Shaping a Minibinder Against a DjlA Domain Protein

A tryptophan, with its broad two-ring side chain, sits near the start of the target chain, among the helices that form the site. The target is a co-chaperone DjlA N-terminal domain-containing protein from Pseudomonadota, and its partner is a 92-residue minibinder that meets it mainly through helices 1 and 3. Nothing here is measured: every structure and every effect on binding is a model's prediction.

Target sequence: MPSKLRAWFDHLGTLDHLDKQDTTLQRAFAVVIYHTITADDIETAKEKQRFASFFKQDFGLSDEQVSALHDEASRFDDDFEIYLDVLKEKIAVYPEIELKLMQVLNRMLTSHPFSEKEYEVFERIKLALFPKS

Starting binder, which serves as the first lead: PSPEELHKRILELEDESYQFLEDLADSEDKEEYAAAIKQLERDYDQVDEVVRKARPFEKEKIGKKVFFLSAQIKVLVEQGLKEIRKLLKELS

Predicted structure:
């Protein structure tokens, strides 16, 4: 059997502990990511492409499902705080998901010039999901 | 240092921290865990130093890359510290 540290390390980049077919979970991730990448009221084509890649690769969604999810995220963007809480409840016991989410957001946010609004949303997400003990 | 040098440094810290945890992952040794805690704390401090030096470039694209990547590395190191401390306590 692998060591406990190995087991922990091997889950750092995966969503394997989550129910990837849970549509509420999908929406929560989508709204939180969408809110971050549109914090300055601009979504670049590269950010939209990276949004799609995340849901295709990590959730196994089709192009059609991703397009519908992106539209859904834009409709529910005003409910960001609600979906942030939903996400927190679903991932709270899986700290490896924080790292994955940070990697995803970093990949999306570094595609264009600095935005204080995007950084503020990034920090809001970090504080909400992984508060100091 | 130039913003390009700071960006190169933060990329090196990301790789070094990740590789350190990967190399440690098969260990169940209390003394290795204690040493790793100290090393990860030093890694965290090194990331903070890069962030401090990058502040003059915060409005530039390359400075933004340094800040966002530093936040990611801190999450990796903090979670590594938390897990190793938990396992060390379980071995005592």
């Amino acid at each position: 059997m692998p060591s406990k540290l190995r087991a922990w390390f091997d889950h750092l980049g995966t969503l394997d502990h989550l129910d990837k077919q849970d549509t509420t979970l999908q929406r929560a991730f989508a709204v939180v990511i969408y809110h971050t990448i549109t914090a300055d009221d601009i979504e670049t084509a590269k950010e939209k492409q990276r949004f799609a890649s995340f849901f295709k690769q990590d959730f196994g969604l089709s192009d059609e499902q991703v397009s519908a999810l992106h539209d859904e995220a834009s409709r529910f963007d005003d409910d960001f705080e609600i979906y942030l809480d939903v996400l927190k409840e679903k991932i709270a016991v899986y700290p490896e998901i924080e790292l994955k989410l940070m990697q995803v957001l970093n990949r999306m946010l570094t595609s264009h010039p600095f935005s204080e609004k995007e950084y503020e949303v990034f920090e809001r997400i970090k504080l909400a999901l992984f508060p100091k003990s | 240092p130039s913003p390009e040098e700071l960006h190169k440094r933060i990329l090196e810290l990301e790789d070094e921290s990740y590789q350190f945890l990967e190399d440690l992952a098969d260990s169940e040794d209390k003394e290795e865990y204690a040493a790793a805690i100290k090393q990860l704390e030093r890694d965290y401090d090194q990331v903070d130093e890069v962030v401090r030096k990058a502040r003059p470039f915060e409005k530039e694209k390359i400075g933004k890359k340094v800040f966002f990547l530093s936040a990611q590395i801190k999450v990796l190191v903090e979670q590594g510290l938390k897990e190793i401390r938990k396992l060390l306590k379980e071995l005592s």

How does changing the binder's Lys64 to Gln, Glu83 to Val and Glu90 to Asp, all in helix 3, alter recognition of the target? Predicted recognition worsens. Positions 64 and 83 still touch target Phe114 and Trp8, but the shorter Asp90 loses the salt bridge to target Lys4, and binder Tyr33 leaves target Leu5. No single substitution can take the blame.

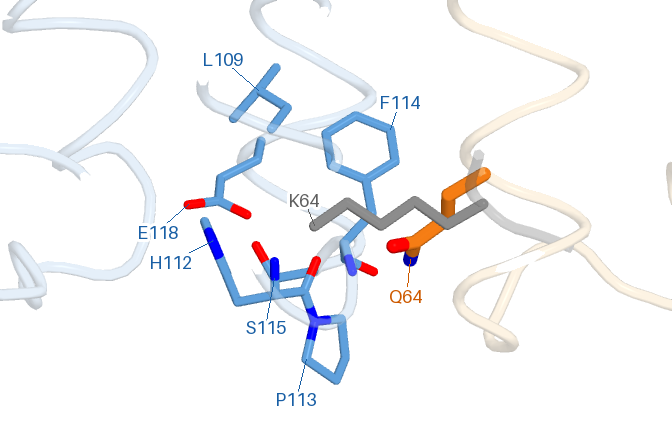
Lys64 to Gln near target Phe114, with the old side chain gray, the new one orange and target residues blue. Only one of the repeated predictions is pictured each time, with dashes for its possible hydrogen bonds; the text follows the consensus of the predictions, so the two can differ.

Does Glu90 to Thr alone undermine what the current lead does well? Yes, modelled binding suffers. Threonine is short and uncharged, and the bridge to target Lys4 disappears, which suggests that glutamate's reach and charge are useful here.

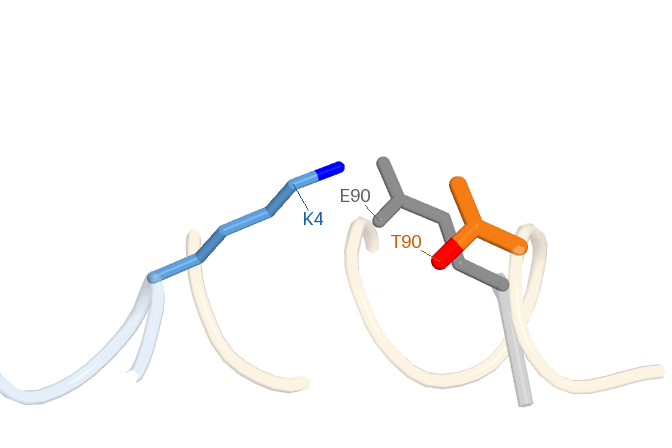
Glu90 to Thr beside target Lys4.

Could Glu60 to Met, in the loop before helix 3, boost affinity? No, predicted binding falls sharply. The glutamate has no lasting contact, whereas methionine lies against target Phe114 and Tyr119 with the binder docked differently. The new hydrophobic contacts may come at the price of a poorer overall fit.

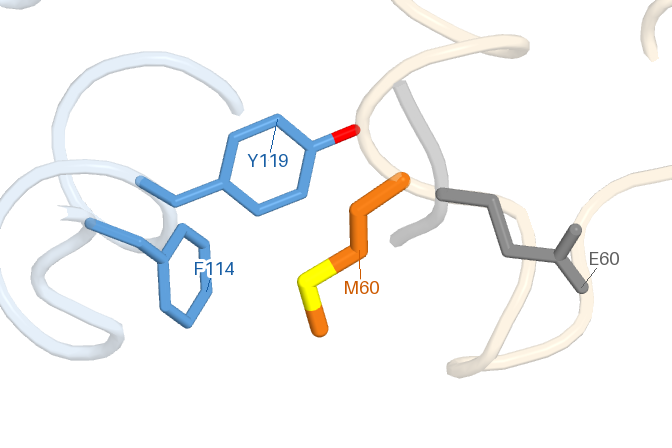
Glu60 to Met near target Phe114 and Tyr119, with the old binder laid onto the new pose.

What do Glu22 to Ala, Asp26 to Glu and Glu83 to Gly do to recognition? It is predicted to worsen greatly, with no reliable placement of the binder. In the current lead, Glu22 in helix 1 touches target Arg6 and Phe9, loop residue Asp26 pairs with that arginine, and Glu83 rests on target Trp8. Glycine may also loosen helix 3, but these effects cannot be separated.

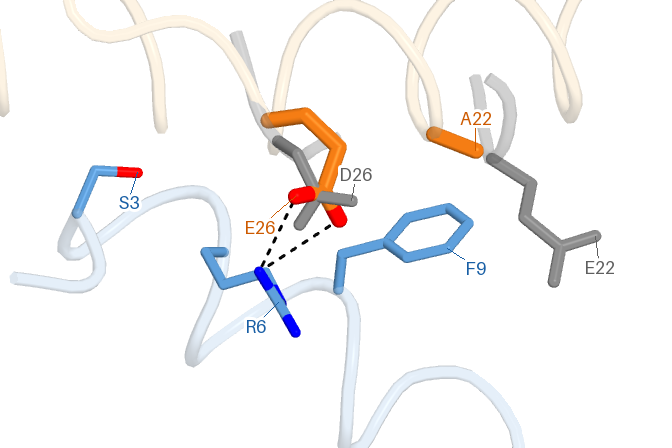
Glu22 to Ala and Asp26 to Glu near target Ser3, Arg6 and Phe9.

Does Val75 to Lys, midway along helix 3, undermine the current lead? Yes, severely, in a prediction that yields no convincing complex. Valine nestles against target Glu98, Leu99 and Met102. A long, charged side chain probably fits this largely nonpolar patch poorly, despite the nearby glutamate.

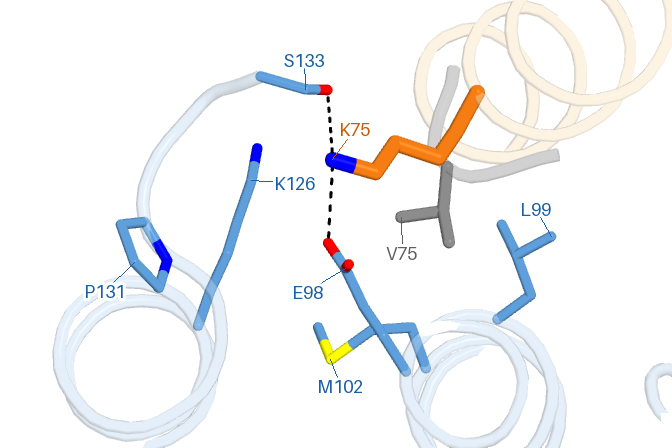
Val75 to Lys among target Glu98, Leu99 and Met102.

Could Glu22 to Asp strengthen binding? No, it is expected to stay level. Aspartate keeps the backbone hydrogen bond with target Arg6 and the contact with Phe9, and adds a salt bridge to the arginine. Binder Tyr18 also gains a hydrogen bond to target Gln103. The extra contacts bring no clear benefit, and the substitution is not kept.

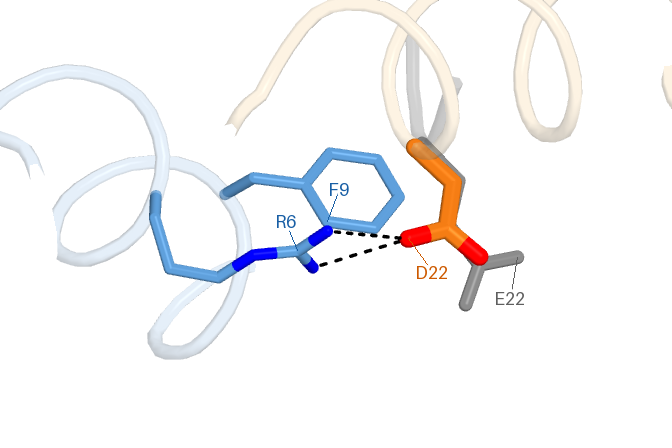
Glu22 to Asp beside target Arg6 and Phe9.

How does recognition respond to Leu24 to Val in helix 1, with Ser70 to Gly and Val75 to Thr in helix 3? It worsens in the model. The shorter Val24 only grazes target Leu5, and position 70 has no stable partner either way. Thr75 trades target Met102 for Phe130, while binder Ala71 loses target Phe122. Looser nonpolar packing is a plausible shared cause.

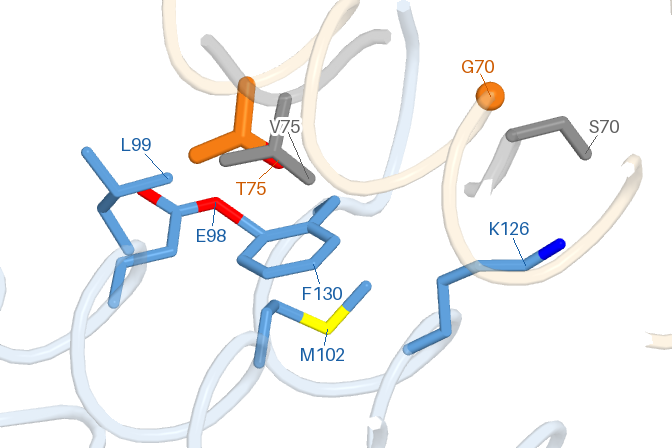
Val75 to Thr and Ser70 to Gly with target Glu98, Leu99, Met102 and Phe130.

Does Val75 to Gln undercut the current lead? Yes, computed binding weakens. Glutamine hydrogen bonds to target Glu98 and Ser133 but gives up Leu99 and Met102, and binder Tyr18 loses target Phe9. The polar bonds apparently do not repay the lost hydrophobic contact.

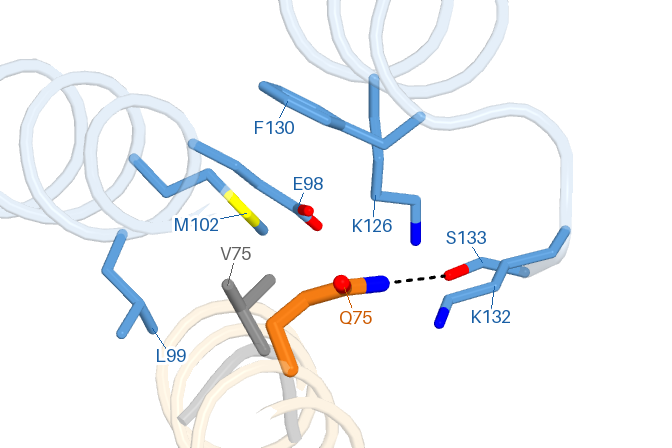
Val75 to Gln near target Glu98, Leu99, Met102 and Ser133.

Could Lys64 to Ser, Phe68 to Asn and Val75 to His raise affinity? No, predicted binding drops steeply, and the mutant finds no dependable position. In the current lead, Lys64 touches target Phe114, while Phe68 lies against target Leu109, Thr110 and Tyr119. Removing that ring along with the valine probably strips helix 3 of much of its nonpolar face.

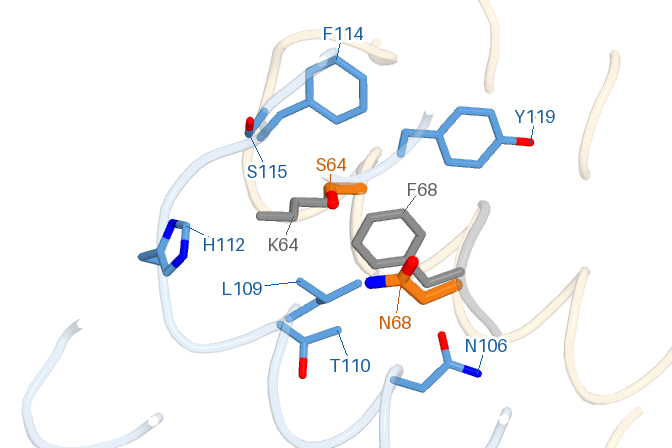
Phe68 to Asn and Lys64 to Ser, laid onto the earlier pose, near target Leu109, Thr110, Phe114 and Tyr119.

How do Ala25 to Gln, Asp26 to Glu and Lys59 to Val affect recognition? It is computed to be far poorer, with the docking uncertain. Ala25, at the end of helix 1, makes backbone hydrogen bonds with target Ser3 and Arg6, so a larger residue may crowd this close approach. The substitution at 26 could also disturb its salt bridge, while loop residue Lys59 has no steady contact to lose.

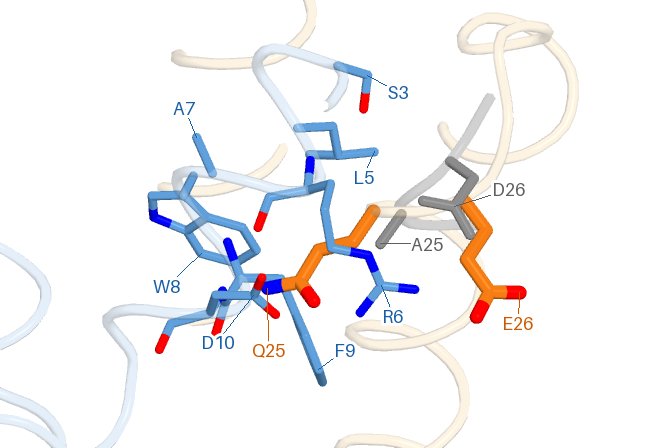
Ala25 to Gln and Asp26 to Glu, laid onto the earlier pose, near target Ser3, Arg6 and Phe9.

Does Gln79 to Leu, in helix 3, undermine what the current lead does well? No, it builds on it, with a large predicted gain. Glutamine hydrogen bonds to target Glu98 and the backbone of Pro95. Leucine gives up both bonds but stays against the proline, and binder Gln72 gains contact with target Met102. Leucine probably suits the nonpolar proline ring and costs less to take out of water. This mutant becomes the current lead.

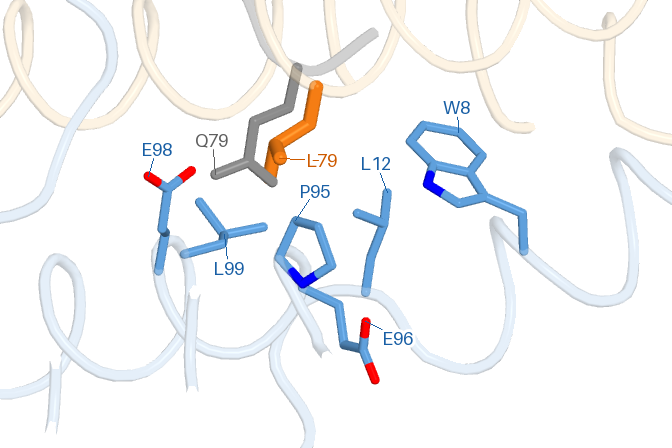
Gln79 to Leu among target Trp8, Pro95, Glu98 and Leu99.

Could Glu28 to Asn, Leu79 to Lys and Glu83 to Trp tighten binding? No, it is expected to be much weaker, and no trustworthy complex emerges. The original residues touch target Ser3, Pro95 and Trp8, respectively. Charge beside the proline or bulk beside the tryptophan could be responsible, as could the loop substitution at 28.

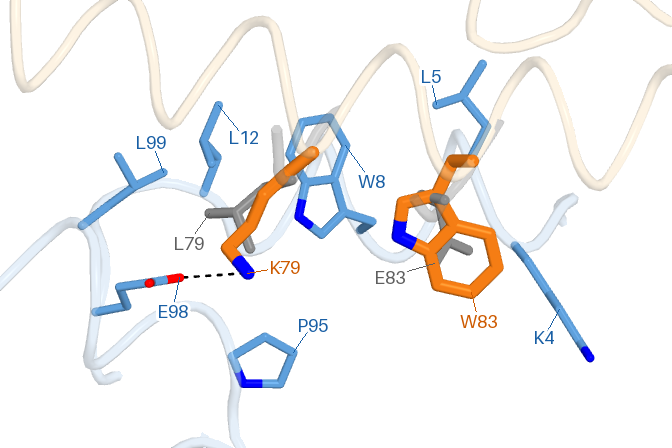
Leu79 to Lys and Glu83 to Trp near target Leu5, Trp8 and Pro95.

What happens to recognition with Leu21 to Met, Lys59 to Arg and Leu69 to Ser? The model says it declines. Met21 in helix 1 keeps target Phe9 but loses Trp8, and Arg59 lacks the salt bridge that Lys59 now makes with target Glu116. Position 69 still only brushes target Asn106, while binder Phe68 loses its backbone hydrogen bond to that residue. Several small losses may add up.

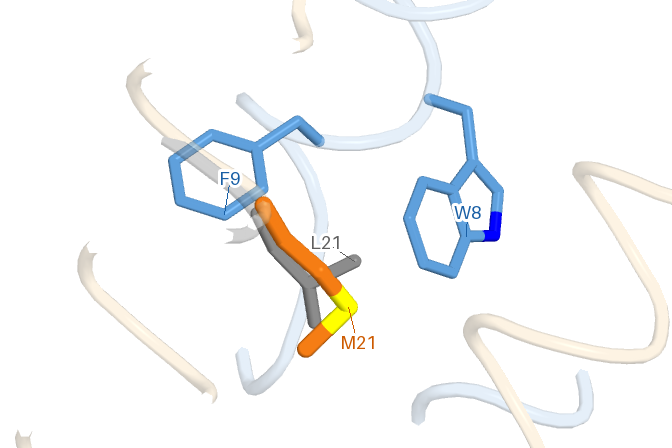
Leu21 to Met beside target Trp8 and Phe9.

Does Leu24 to Met undermine the current lead? No, predicted binding keeps pace. Methionine, also nonpolar, reaches target Leu5 as leucine does, and the salt bridge to target Glu116 passes from binder Lys59 to Lys64. The current lead retains its leucine.

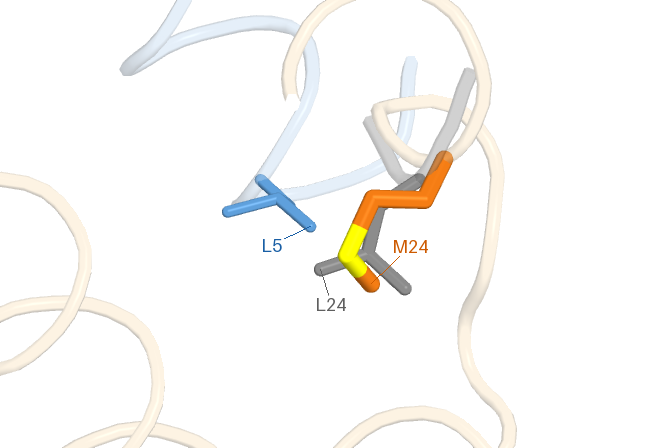
Leu24 to Met beside target Leu5.

Could Val75 to Ser boost affinity? No, modelled binding is greatly reduced. In the current lead, valine touches target Glu98, Leu99 and Phe130. Serine keeps Leu99 and hydrogen bonds to Glu98 but loses Phe130, and binder Lys59 and Lys65 lose contacts too. Again, a polar bond seems a poor exchange for valine's packing.

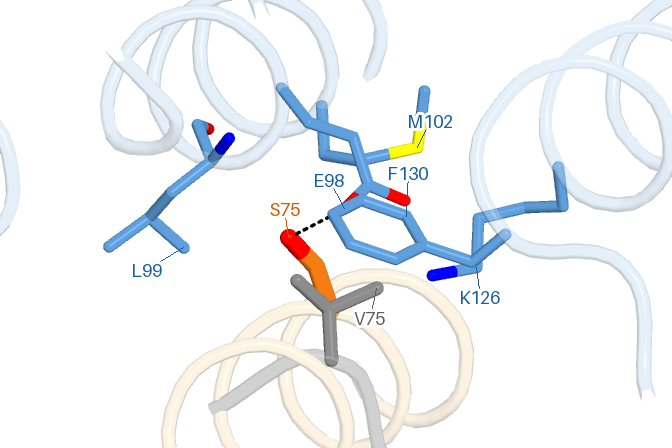
Val75 to Ser among target Glu98, Leu99 and Phe130.

How do Glu22 to Asn, Lys64 to Leu and Gln72 to Glu alter recognition? Predicted recognition improves, and the binder shifts on the target. Asn22 keeps target Phe9 and forms hydrogen bonds with Arg6 that Glu22 lacks in the current lead. Leu64 leaves target Phe114 for Tyr119 and Glu123, plausibly suiting the tyrosine ring, while Glu72 preserves glutamine's contacts with target Met102, Gln103 and Asn106. Binder Lys61 takes over the bridge to target Glu116. The credit cannot be divided, and all three substitutions join Leu79 in the current lead.

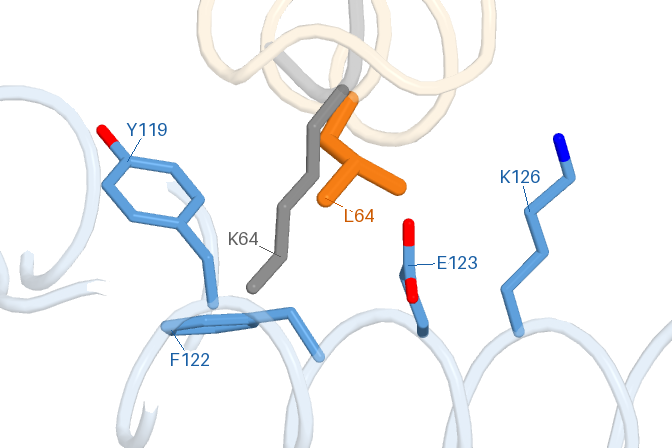
Lys64 to Leu near target Tyr119 and Glu123, with the old binder laid onto the new pose.

Do Ala25 to Val, Leu69 to Met and Leu79 to Val undermine the current lead? Yes, predicted binding is far worse. Val25 keeps its backbone bonds and adds target Phe9, but binder Asn22 loses its hydrogen bonds to target Arg6, perhaps through crowding. Met69 scarcely reaches target Asn106, which Leu69 holds in the current lead, and Val79 exchanges target Leu99 for Trp8. Even swaps among nonpolar residues appear to depend on shape.

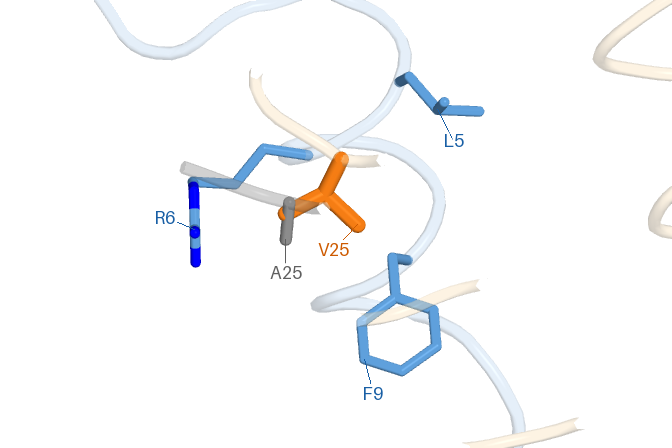
Ala25 to Val near target Leu5, Arg6 and Phe9.

The best design overall carries Glu22 to Asn, Lys64 to Leu, Gln72 to Glu and Gln79 to Leu, and is predicted to bind far better than the start.

Its sequence: PSPEELHKRILELEDESYQFLNDLADSEDKEEYAAAIKQLERDYDQVDEVVRKARPFEKEKIGLKVFFLSAEIKVLVELGLKEIRKLLKELS

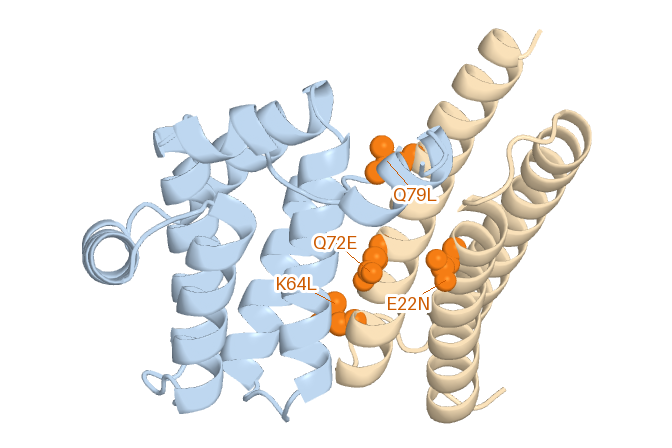
The final complex, with the target pale blue, the binder pale orange and side chains that differ from the start as orange spheres.

So what does this target want from a binder? The predictions favor a largely nonpolar face on helix 3, most clearly a compact valine at 75 against target Leu99 and a leucine at 79 against target Pro95. Binder Phe68 lies among target Met102, Leu105, Leu109 and Phe122, and binder Leu64 meets target Tyr119, though neither is varied alone. On helix 1, the models appear to favor leucine at 21 against target Trp8 and Phe9, leucine or methionine at 24 against target Leu5, and a small alanine at 25.

Around that core they favor polar partners: binder Asn22 and Asp26 for target Arg6, and binder Glu90 for target Lys4. The predictions argue against polar or charged residues at 75, a return to glutamine at 79 and methionine at 60, and against assuming that an added hydrogen bond improves predicted binding.